Binder design review: a eukaryotic RecA family profile 1 domain-containing protein

Target sequence: MSISEVYGEFRCGKTQLSHTMSVIAQLPKDMGGAEGKAAYIDTEGTFRPERIAQIAERFGVDPDSTLENISYARALNSEHQLELLNTLAKEFASGEYRLLIIDSIMNCFRVDYCGRGELADRQQKLNQFLMKLAHMAEGM

Starting minibinder sequence: SNYPRLIILLQLDEEFADLLREPDRIVQLDPAPPDSPDAAYIEVRDGEIRVRVRGRTFRAELIGNALIIYIPPN

The predicted pose of the binder on its target:
């Protein structure tokens, strides 16, 4: 099952999509999942474990196991966001993870560079982060 | 391999997501030449999104304001 097929079933807000994908990534392949763990980097403070549990129950899977298989971290600033990605790279090398969520990628950069809110500066910081993601993918 | 090795979901702000909704668009993230190891851009061509970083190209989709990037097996 592709992300596009999942999206057609869950026409919801951005936070709900992030939570739903965290559960779906773990489902057995015959239920449309990827049988893998999820990592969730949260800059917004919007991660809700009770929401994960509700979604897991709707799919008929164990809520506690589902929560245990989501590696959650709250990113405090743009530097911390990069540090969290470097830390996660070690865990991703095992091949157990199938999903990385960053919600949201730009917020810490907007806050850290608010006096210079030009789109070009934020795009340059996004590039730095995407290059780290590509490096992580090469090591997997 | 029915599944990508990793799916990356990036929630974007609305300004940036709107650029990726255009059917033909290049968003230059690094002005380096395309063959440079520093080259980075997001290309939308005929509505299809691709992310180019360090000489590699990854397929992507935009769902709402979420950019979904597919990392294939080696």
């Amino acid at each position: 099952m592709s992300i596009s097929e999942v999206y057609g079933e869950f026409r919801c807000g951005k936070t709900q999509l992030s939570h739903t994908m965290s559960v779906i990534a773990q489902l057995p392949k015959d239920m449309g999942g990827a049988e893998g763990k999820a990592a969730y980097i949260d800059t917004e403070g919007t991660f809700r474990p009770e929401r994960i549990a509700q979604i897991a129950e709707r799919f008929g899977v164990d809520p506690d196991s589902t929560l245990e298989n989501i590696s959650y971290a709250r990113a405090l600033n743009s530097e911390h966001q990069l540090e969290l990605l470097n830390t996660l790279a070690k865990e991703f090398a095992s091949g157990e993870y199938r999903l990385l969520i960053i919600d949201s990628i730009m917020n810490c950069f907007r806050v850290d560079y608010c006096g210079r809110g030009e789109l070009a500066d934020r795009q340059q910081k996004l590039n730095q982060f995407l290059m780290k993601l590509a490096h992580m993918a090469e090591g997997m | 391999s029915n599944y990508p090795r990793l799916i990356i979901l990036l929630q974007l702000d609305e300004e940036f997501a709107d650029l990726l909704r255009e059917p033909d668009r290049i968003v230059q993230l690094d002005p380096a030449p395309p063959d440079s190891p520093d080259a980075a851009y997001i290309e939308v061509r005929d509505g299809e999104i691709r992310v180019r970083v360090r000489g590699r190209t990854f397929r992507a989709e935009l769902i709402g304001n979420a950019l979904i990037i597919y990392i294939p097996p080696n």

Every structure and outcome described here was computed, and none rests on a binding measurement.

Variant 1. The replacement I8V shortened Ile8, which lay in the binder's first strand against target Leu100 and Leu133. Relative to the starting design, the initial baseline, the predicted result was a much worse binder. No reliable placement on the target emerged. Valine is only one carbon smaller than isoleucine, which suggests that the fit against these leucines depended on the full length of the side chain.

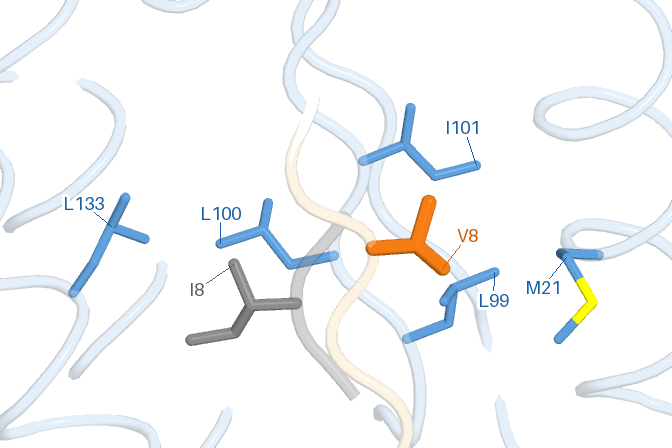
I8V near target Leu100 and Leu133, with the old side chain gray, the new one orange and target residues blue. Dashes in these pictures mark polar contacts in a single prediction; the text counts only contacts that most of the models share.

Variant 2. F58Y added a hydroxyl to Phe58, a residue of the binder's fifth strand with no consistent target contact. The model indicated a stronger interface, and this variant became the baseline. Tyr58 rested against target Ala134, while binder Tyr3 gained contact with target Met1 and binder Arg54 with target His135. The slightly longer side chain may have bridged a gap to the target helix.

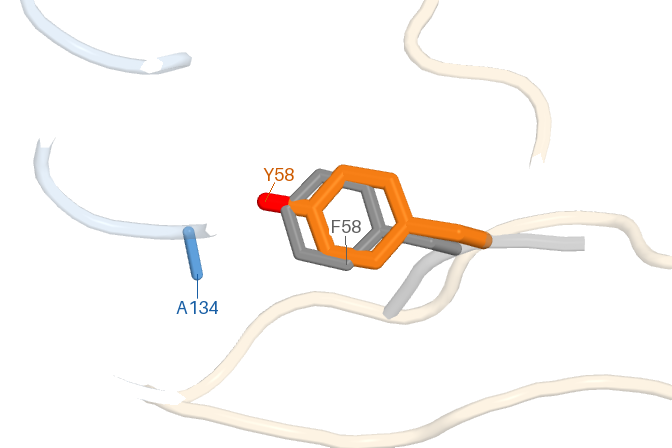
F58Y beside target Ala134.

Variant 3. L12Q put a polar amide in place of Leu12, which brushed target Ile105 and Met106 from the loop after the binder's first strand. Versus the baseline, this variant was predicted to be by far the weaker binder. It docked differently, with Gln12 just reaching target Gly33 and Ala34. Light as its contacts were, the leucine may have anchored the strand's end on a nonpolar patch or supported the binder's own fold.

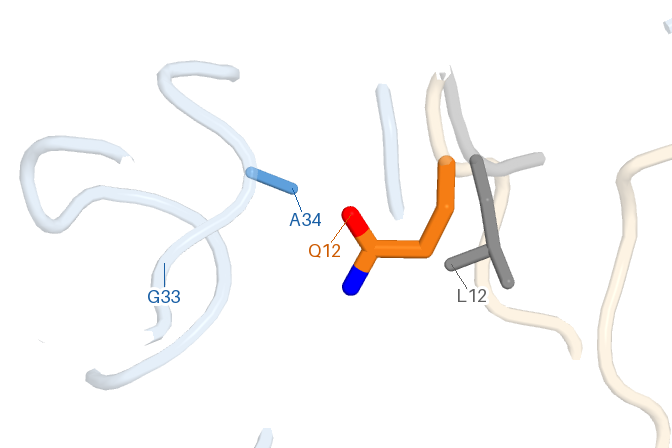
L12Q with target Gly33 and Ala34, the two binders superimposed.

Variant 4. R54Y replaced binder Arg54, a loop residue that lay along target Met131, Ala134 and His135, hydrogen-bonded to His135 and formed a salt bridge with Glu138. Versus the baseline, R54Y was expected to bind much worse. The model could not settle on a bound arrangement. A rigid, neutral ring probably could neither follow the helix surface as arginine did nor answer the charge of Glu138.

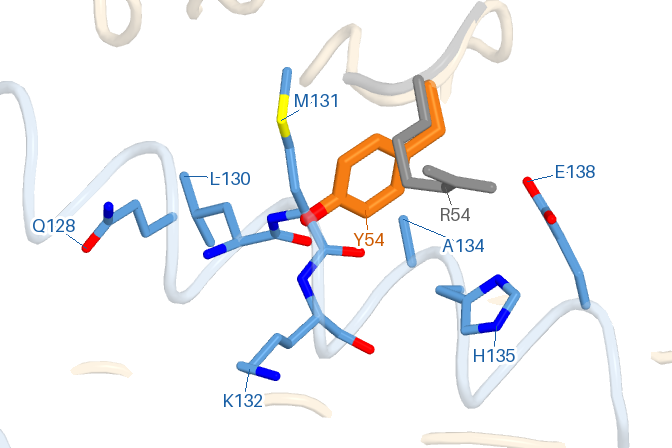
R54Y superimposed on the baseline complex, near target Met131, Ala134, His135 and Glu138.

Variant 5. R54Q put glutamine at the same position, where arginine had spanned the target helix from Met131 to Glu138. The prediction for R54Q was a worse binder, though the drop was smaller than with tyrosine. Gln54 kept only the Met131 contact; binder Tyr3 also left target Met1, and binder Ile63 left target Ile3. Together, the two replacements suggested that the site favored both reach and positive charge, and that a flexible neutral chain was less disruptive than a ring.

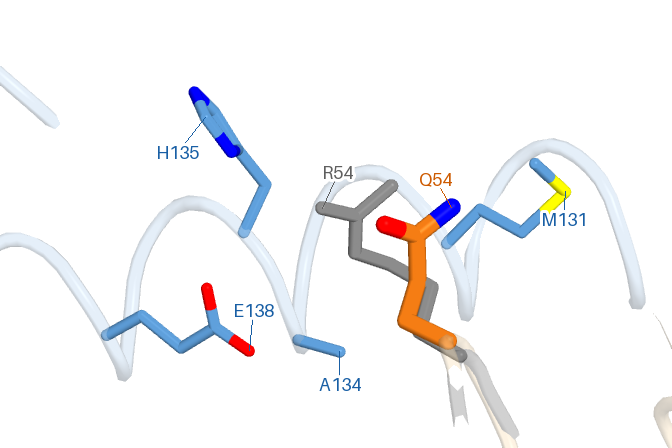
R54Q with target Met131, Ala134, His135 and Glu138.

Variant 6. L9M exchanged Leu9, in the binder's first strand, for an unbranched side chain. The leucine had nestled against target Leu17, Met21 and Ile101 while its backbone paired with Leu100 and Ile102. In the model, L9M greatly weakened the interface. The binder shifted: Met9 kept the backbone bond to target Leu100, lost the one to Ile102, and lay against Leu100, Met136, Ala137 and Met140. Leucine's branched shape, beyond its hydrophobicity, apparently helped hold the strand in place.

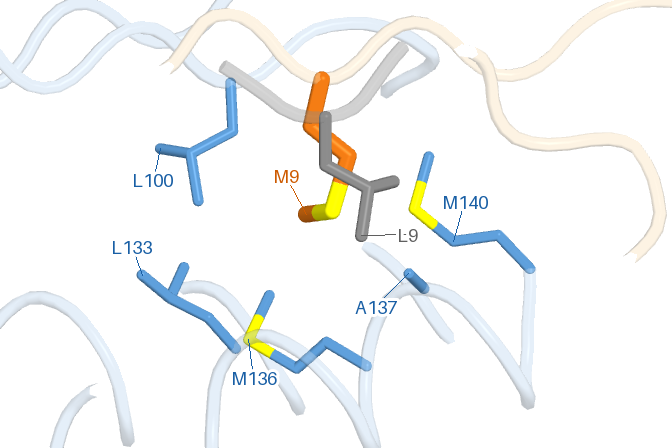
L9M with target Leu100, Met136, Ala137 and Met140, the two binders superimposed.

Variant 7. Q11Y replaced Gln11 at the end of the binder's first strand. Its side chain had hydrogen-bonded to target Ser18 and the Lys14 backbone and touched Lys14, Asp103 and Ser104, while its main chain paired with Ile102 and Ile105. Versus the baseline, the variant was predicted to be about as good a binder, and it was not carried forward. Tyr11 lost the side-chain hydrogen bonds but kept the packing and pairing, and added a bond from its backbone to target Ser104. The retained and added contacts may have offset the loss.

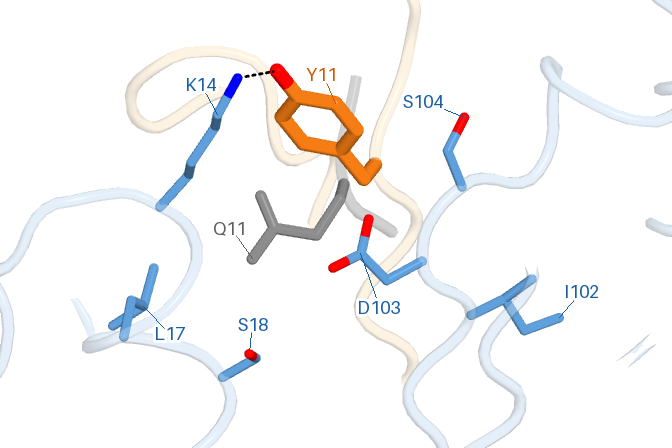
Q11Y among target Lys14, Ser18, Ile102, Asp103 and Ser104.

Variant 8. R56Y replaced Arg56, which only grazed target Glu138 from the binder's fifth strand. Versus the baseline, R56Y was computed to bind worse. The binder adopted another orientation, with Tyr56 against target Glu9, Phe10 and Gly13. Losing a positive charge near Glu138 may have loosened the original arrangement, or the exposed ring may have favored a competing patch.

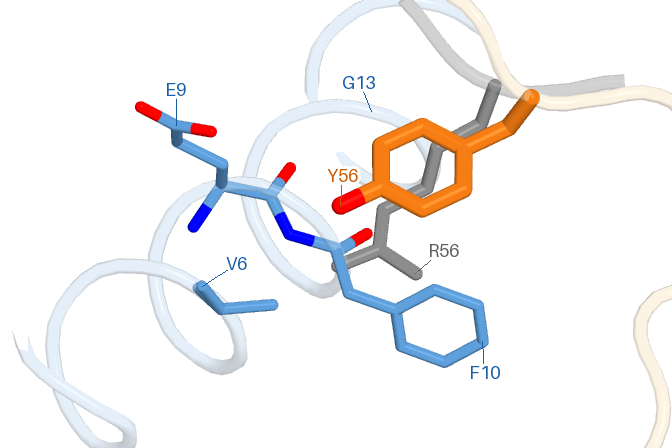
R56Y with target Glu9, Phe10 and Gly13, the two binders superimposed.

Variant 9. P4V replaced Pro4, just ahead of the binder's first strand and in slight contact with target Met1 and Arg98. The forecast for P4V was a far worse binder, with no dependable bound structure. Such light contacts did not account for the drop. Proline restricts the backbone, so it may have set the path by which the chain entered the strand.

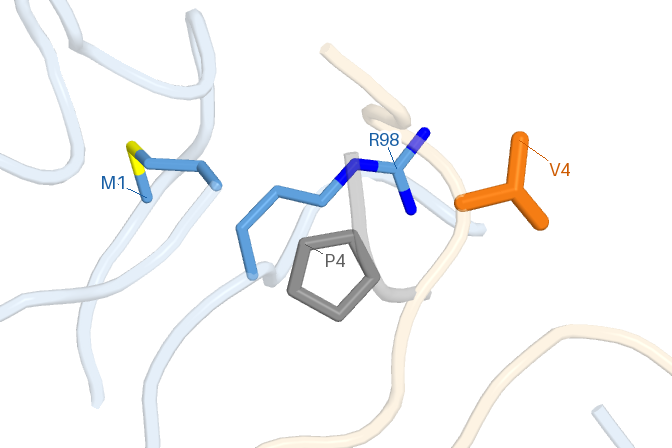
P4V superimposed on the baseline complex, near target Met1 and Arg98.

Variant 10. R5T shortened Arg5, at the start of the binder's first strand. Its backbone had hydrogen-bonded to target Arg98, and its side chain had lain against Met140 and bonded to that residue's backbone. The model indicated a severely weakened interface and gave no trustworthy placement. Threonine generally suits strands, so the likelier problem was the loss of a long, positive side chain able to reach the end of the target chain.

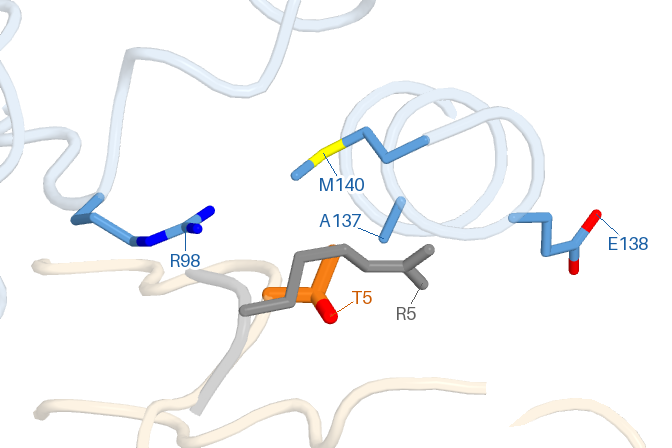
R5T superimposed on the baseline complex, near target Arg98, Glu138 and Met140.

Variant 11. D38R reversed the charge of Asp38, a binder loop residue with no persistent target contact. Versus the baseline, this variant was predicted to be the stronger binder, and it became the new baseline, carrying F58Y with it. Arg38 made no lasting contact either. Binder Ile63 gained contact with target Ser4, while binder Glu61 lost its hydrogen bond to Ser4 and binder Tyr3 left target Met1. These shifts did not explain the gain; an effect on the loop or on longer-range electrostatics was possible.

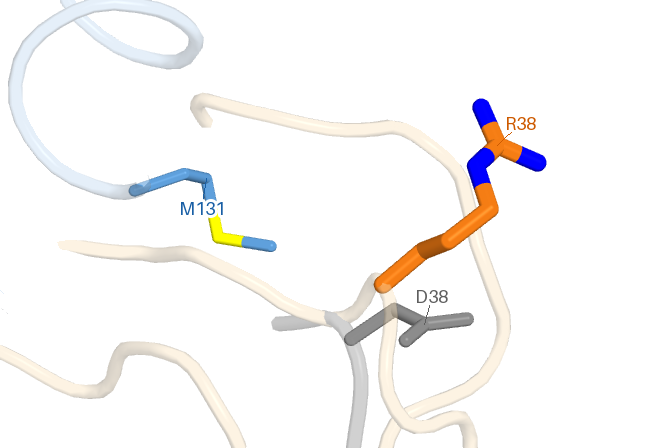
D38R with target Met131.

Variant 12. L10E introduced an acid at Leu10, which sat in the binder's first strand against target Ile102, Ile105 and Leu133. Versus the baseline, L10E was predicted to bind far worse. No convincing complex formed in the model. Burying a carboxylate among nonpolar side chains strips it of water without supplying a partner, which was the probable cause.

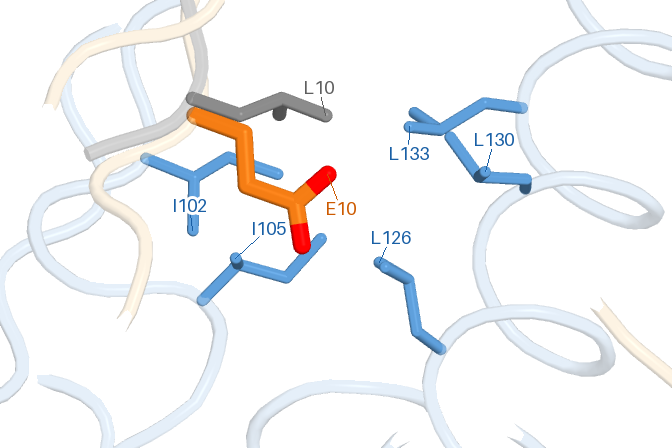
L10E superimposed on the baseline complex, near target Ile102, Ile105 and Leu133.

Variant 13. N2S replaced Asn2, near the binder's amino terminus and without any regular target contact. The predicted effect was roughly neutral, and the baseline stood. Ser2 also stayed clear of the target, as might be expected for an exchange of small polar residues outside the interface.

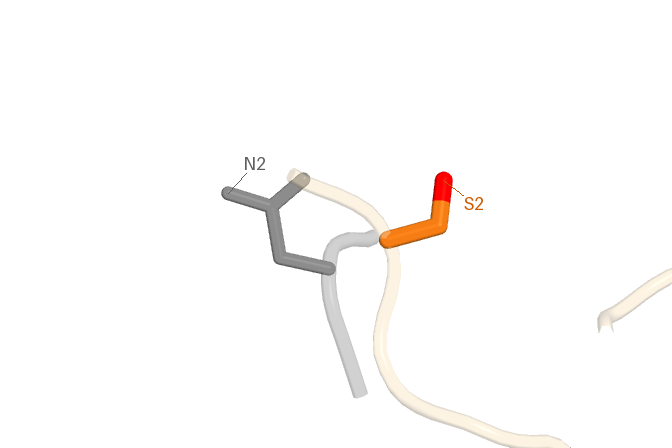
N2S, with no target residue close enough to draw.

Variant 14. D30N removed the charge from Asp30, a binder loop residue in marginal contact with target Asn127. The model indicated a much stronger interface, and the variant became the baseline, with F58Y and D38R retained. Asn30 was just as marginal. Binder Phe16 lost contact with target Gln123, binder Val53 with target Ala134, and binder Leu29 lost its backbone bond to Asn127, so the contacts did not explain the gain. A neutral amide may have been easier to accommodate at the rim than an unpaired charge.

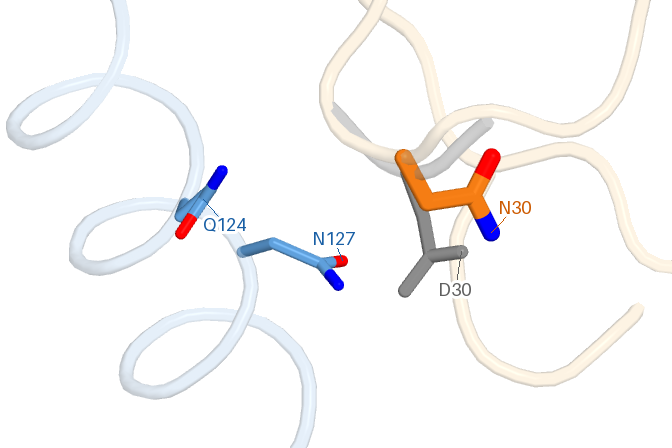
D30N beside target Gln124 and Asn127.

Variant 15. I68F enlarged Ile68, which met target Ile3 from the binder's sixth strand. Versus the baseline, this variant was expected to be the weaker binder. Phe68 kept Ile3 and reached target Leu17 and Met21, and binder Tyr3 gained a hydrogen bond to the backbone of target Lys29. However, binder Ile7 lost contact with target Ile3, and binder Leu9 with target Leu17. The ring seemed to win its contacts by crowding the first strand away from its partners.

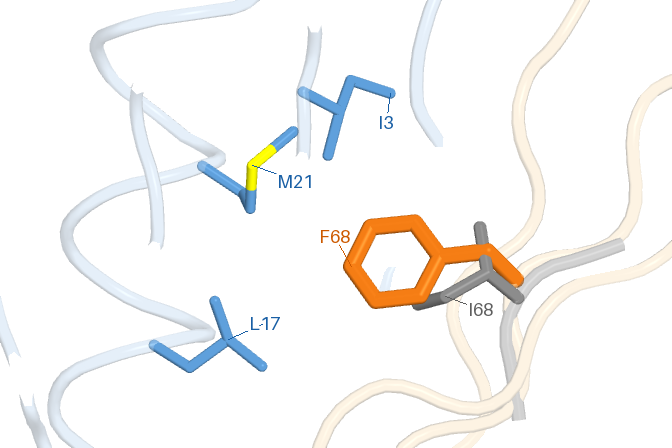
I68F with target Ile3, Leu17 and Met21.

Variant 16. I7V trimmed Ile7, a residue of the binder's first strand that touched target Ile3 and Leu99 and paired through its backbone with Arg98 and Leu100. Versus the baseline, I7V was computed to bind about equally well, and it was not kept. Val7 preserved the pairing and the Leu99 contact, losing only Ile3. The same replacement had been costly at position 8, so the extra carbon appeared to matter much less here, perhaps because other binder residues also covered Ile3.

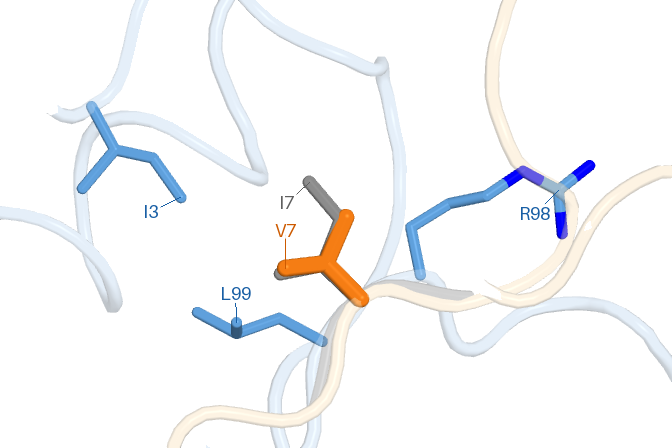
I7V with target Ile3, Arg98 and Leu99.

Variant 17. V53A shrank Val53, which leaned on target Leu130 from the binder's fourth strand. The prediction was an essentially neutral change, leaving the baseline in place. Ala53 only skimmed target Leu130, Met131 and Ala134. Binder Arg5 lost its hydrogen bond to target Met140 and came near the like charge of target Arg98. Valine's bulk evidently contributed little, and that particular Arg5 bond seemed dispensable even though threonine had been a poor substitute for the residue.

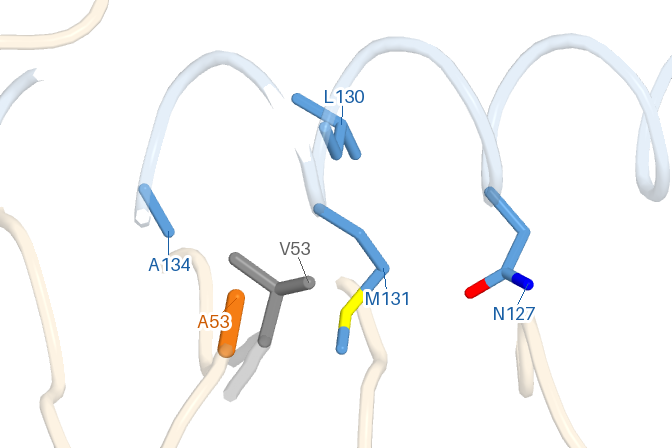
V53A with target Leu130, Met131 and Ala134.

Variant 18. Q28R placed a positive charge at Gln28, which made only glancing contact with target Gln123 from the binder's second strand. In the model, Q28R left the interface about as strong as before, and the baseline was unchanged. Arg28 hydrogen-bonded to Gln123 through its backbone. The side chain itself probably faced solvent, where one long polar residue could stand in for another.

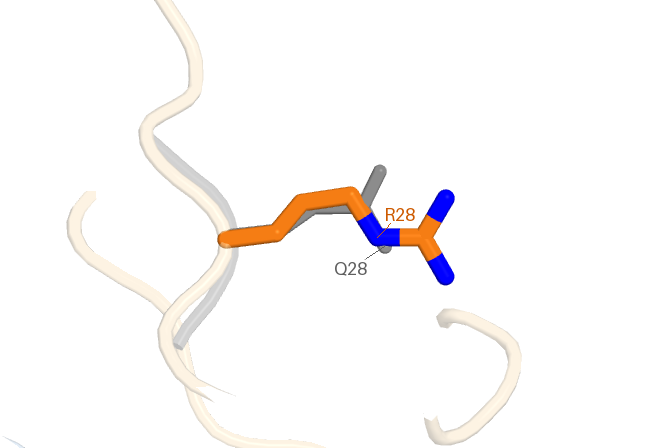
Q28R, with no target residue near enough to be shown.

Variant 19. Q28N shortened the same glutamine, at the fringe of target Gln123, by one carbon. Versus the baseline, this variant was predicted to be much the weaker binder. Asn28 still grazed Gln123, but binder Leu29 left target Leu126, and binder Ile63 left target Ile3 and Ser4. Binder Tyr3 gained contacts with target Gly32 and Gly33. Asparagine is a poorer strand former than glutamine or arginine, so a local backbone disturbance may have spread across the interface.

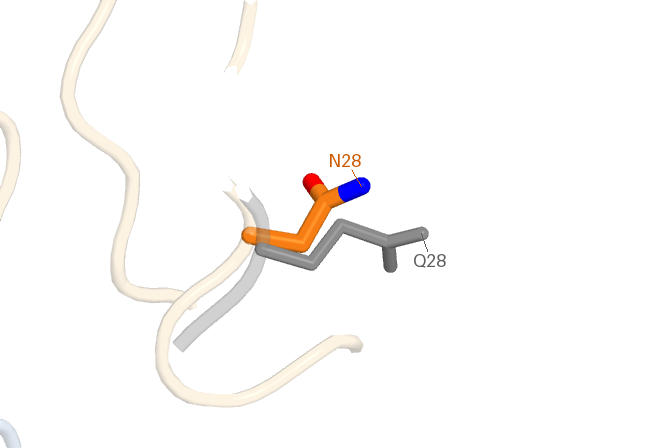
Q28N, with no target residue within drawing range.

The best design overall was variant 14, which combined F58Y, D38R and D30N and was predicted to bind far better than the starting design, with a confidently modelled interface.

Final minibinder sequence: SNYPRLIILLQLDEEFADLLREPDRIVQLNPAPPDSPRAAYIEVRDGEIRVRVRGRTYRAELIGNALIIYIPPN

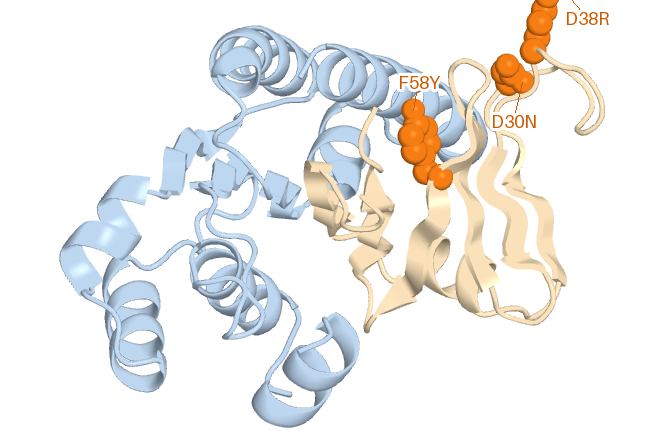
The final complex, with the target pale blue, the binder pale orange and the side chains changed from the start as orange spheres.

Above all, the predictions favored a binder strand that paired with target Arg98, Leu100 and Ile102 and carried closely fitted nonpolar side chains. These were Ile8 against target Leu133, Leu9 against target Leu17 and Ile101, and Leu10 against target Ile102 and Ile105. Binder Leu6, against target Phe92 and Leu99, also contributed contacts but was never varied. Pro4, Arg5 and Leu12 at the strand's ends were each preferred to the one alternative tried, whereas position 7 accepted valine and position 11 tyrosine.

Around that strand, the model favored long, positive side chains at binder positions 54 and 56, near target Glu138, and tyrosine at 58, against target Ala134. It preferred isoleucine at 68, against target Ile3, glutamine or arginine at 28, neutral asparagine at 30 and arginine at 38, the last two for reasons the contacts did not reveal. Binder Asp13 and Glu15 supplied untested salt bridges to the target's Arg110 and Arg122 patch. The predictions argued against shortening Ile8, reshaping Leu9, putting a charge at 10 or an amide at 12, placing asparagine at 28, and introducing rings at 54, 56 or 68, even where a ring made new contacts.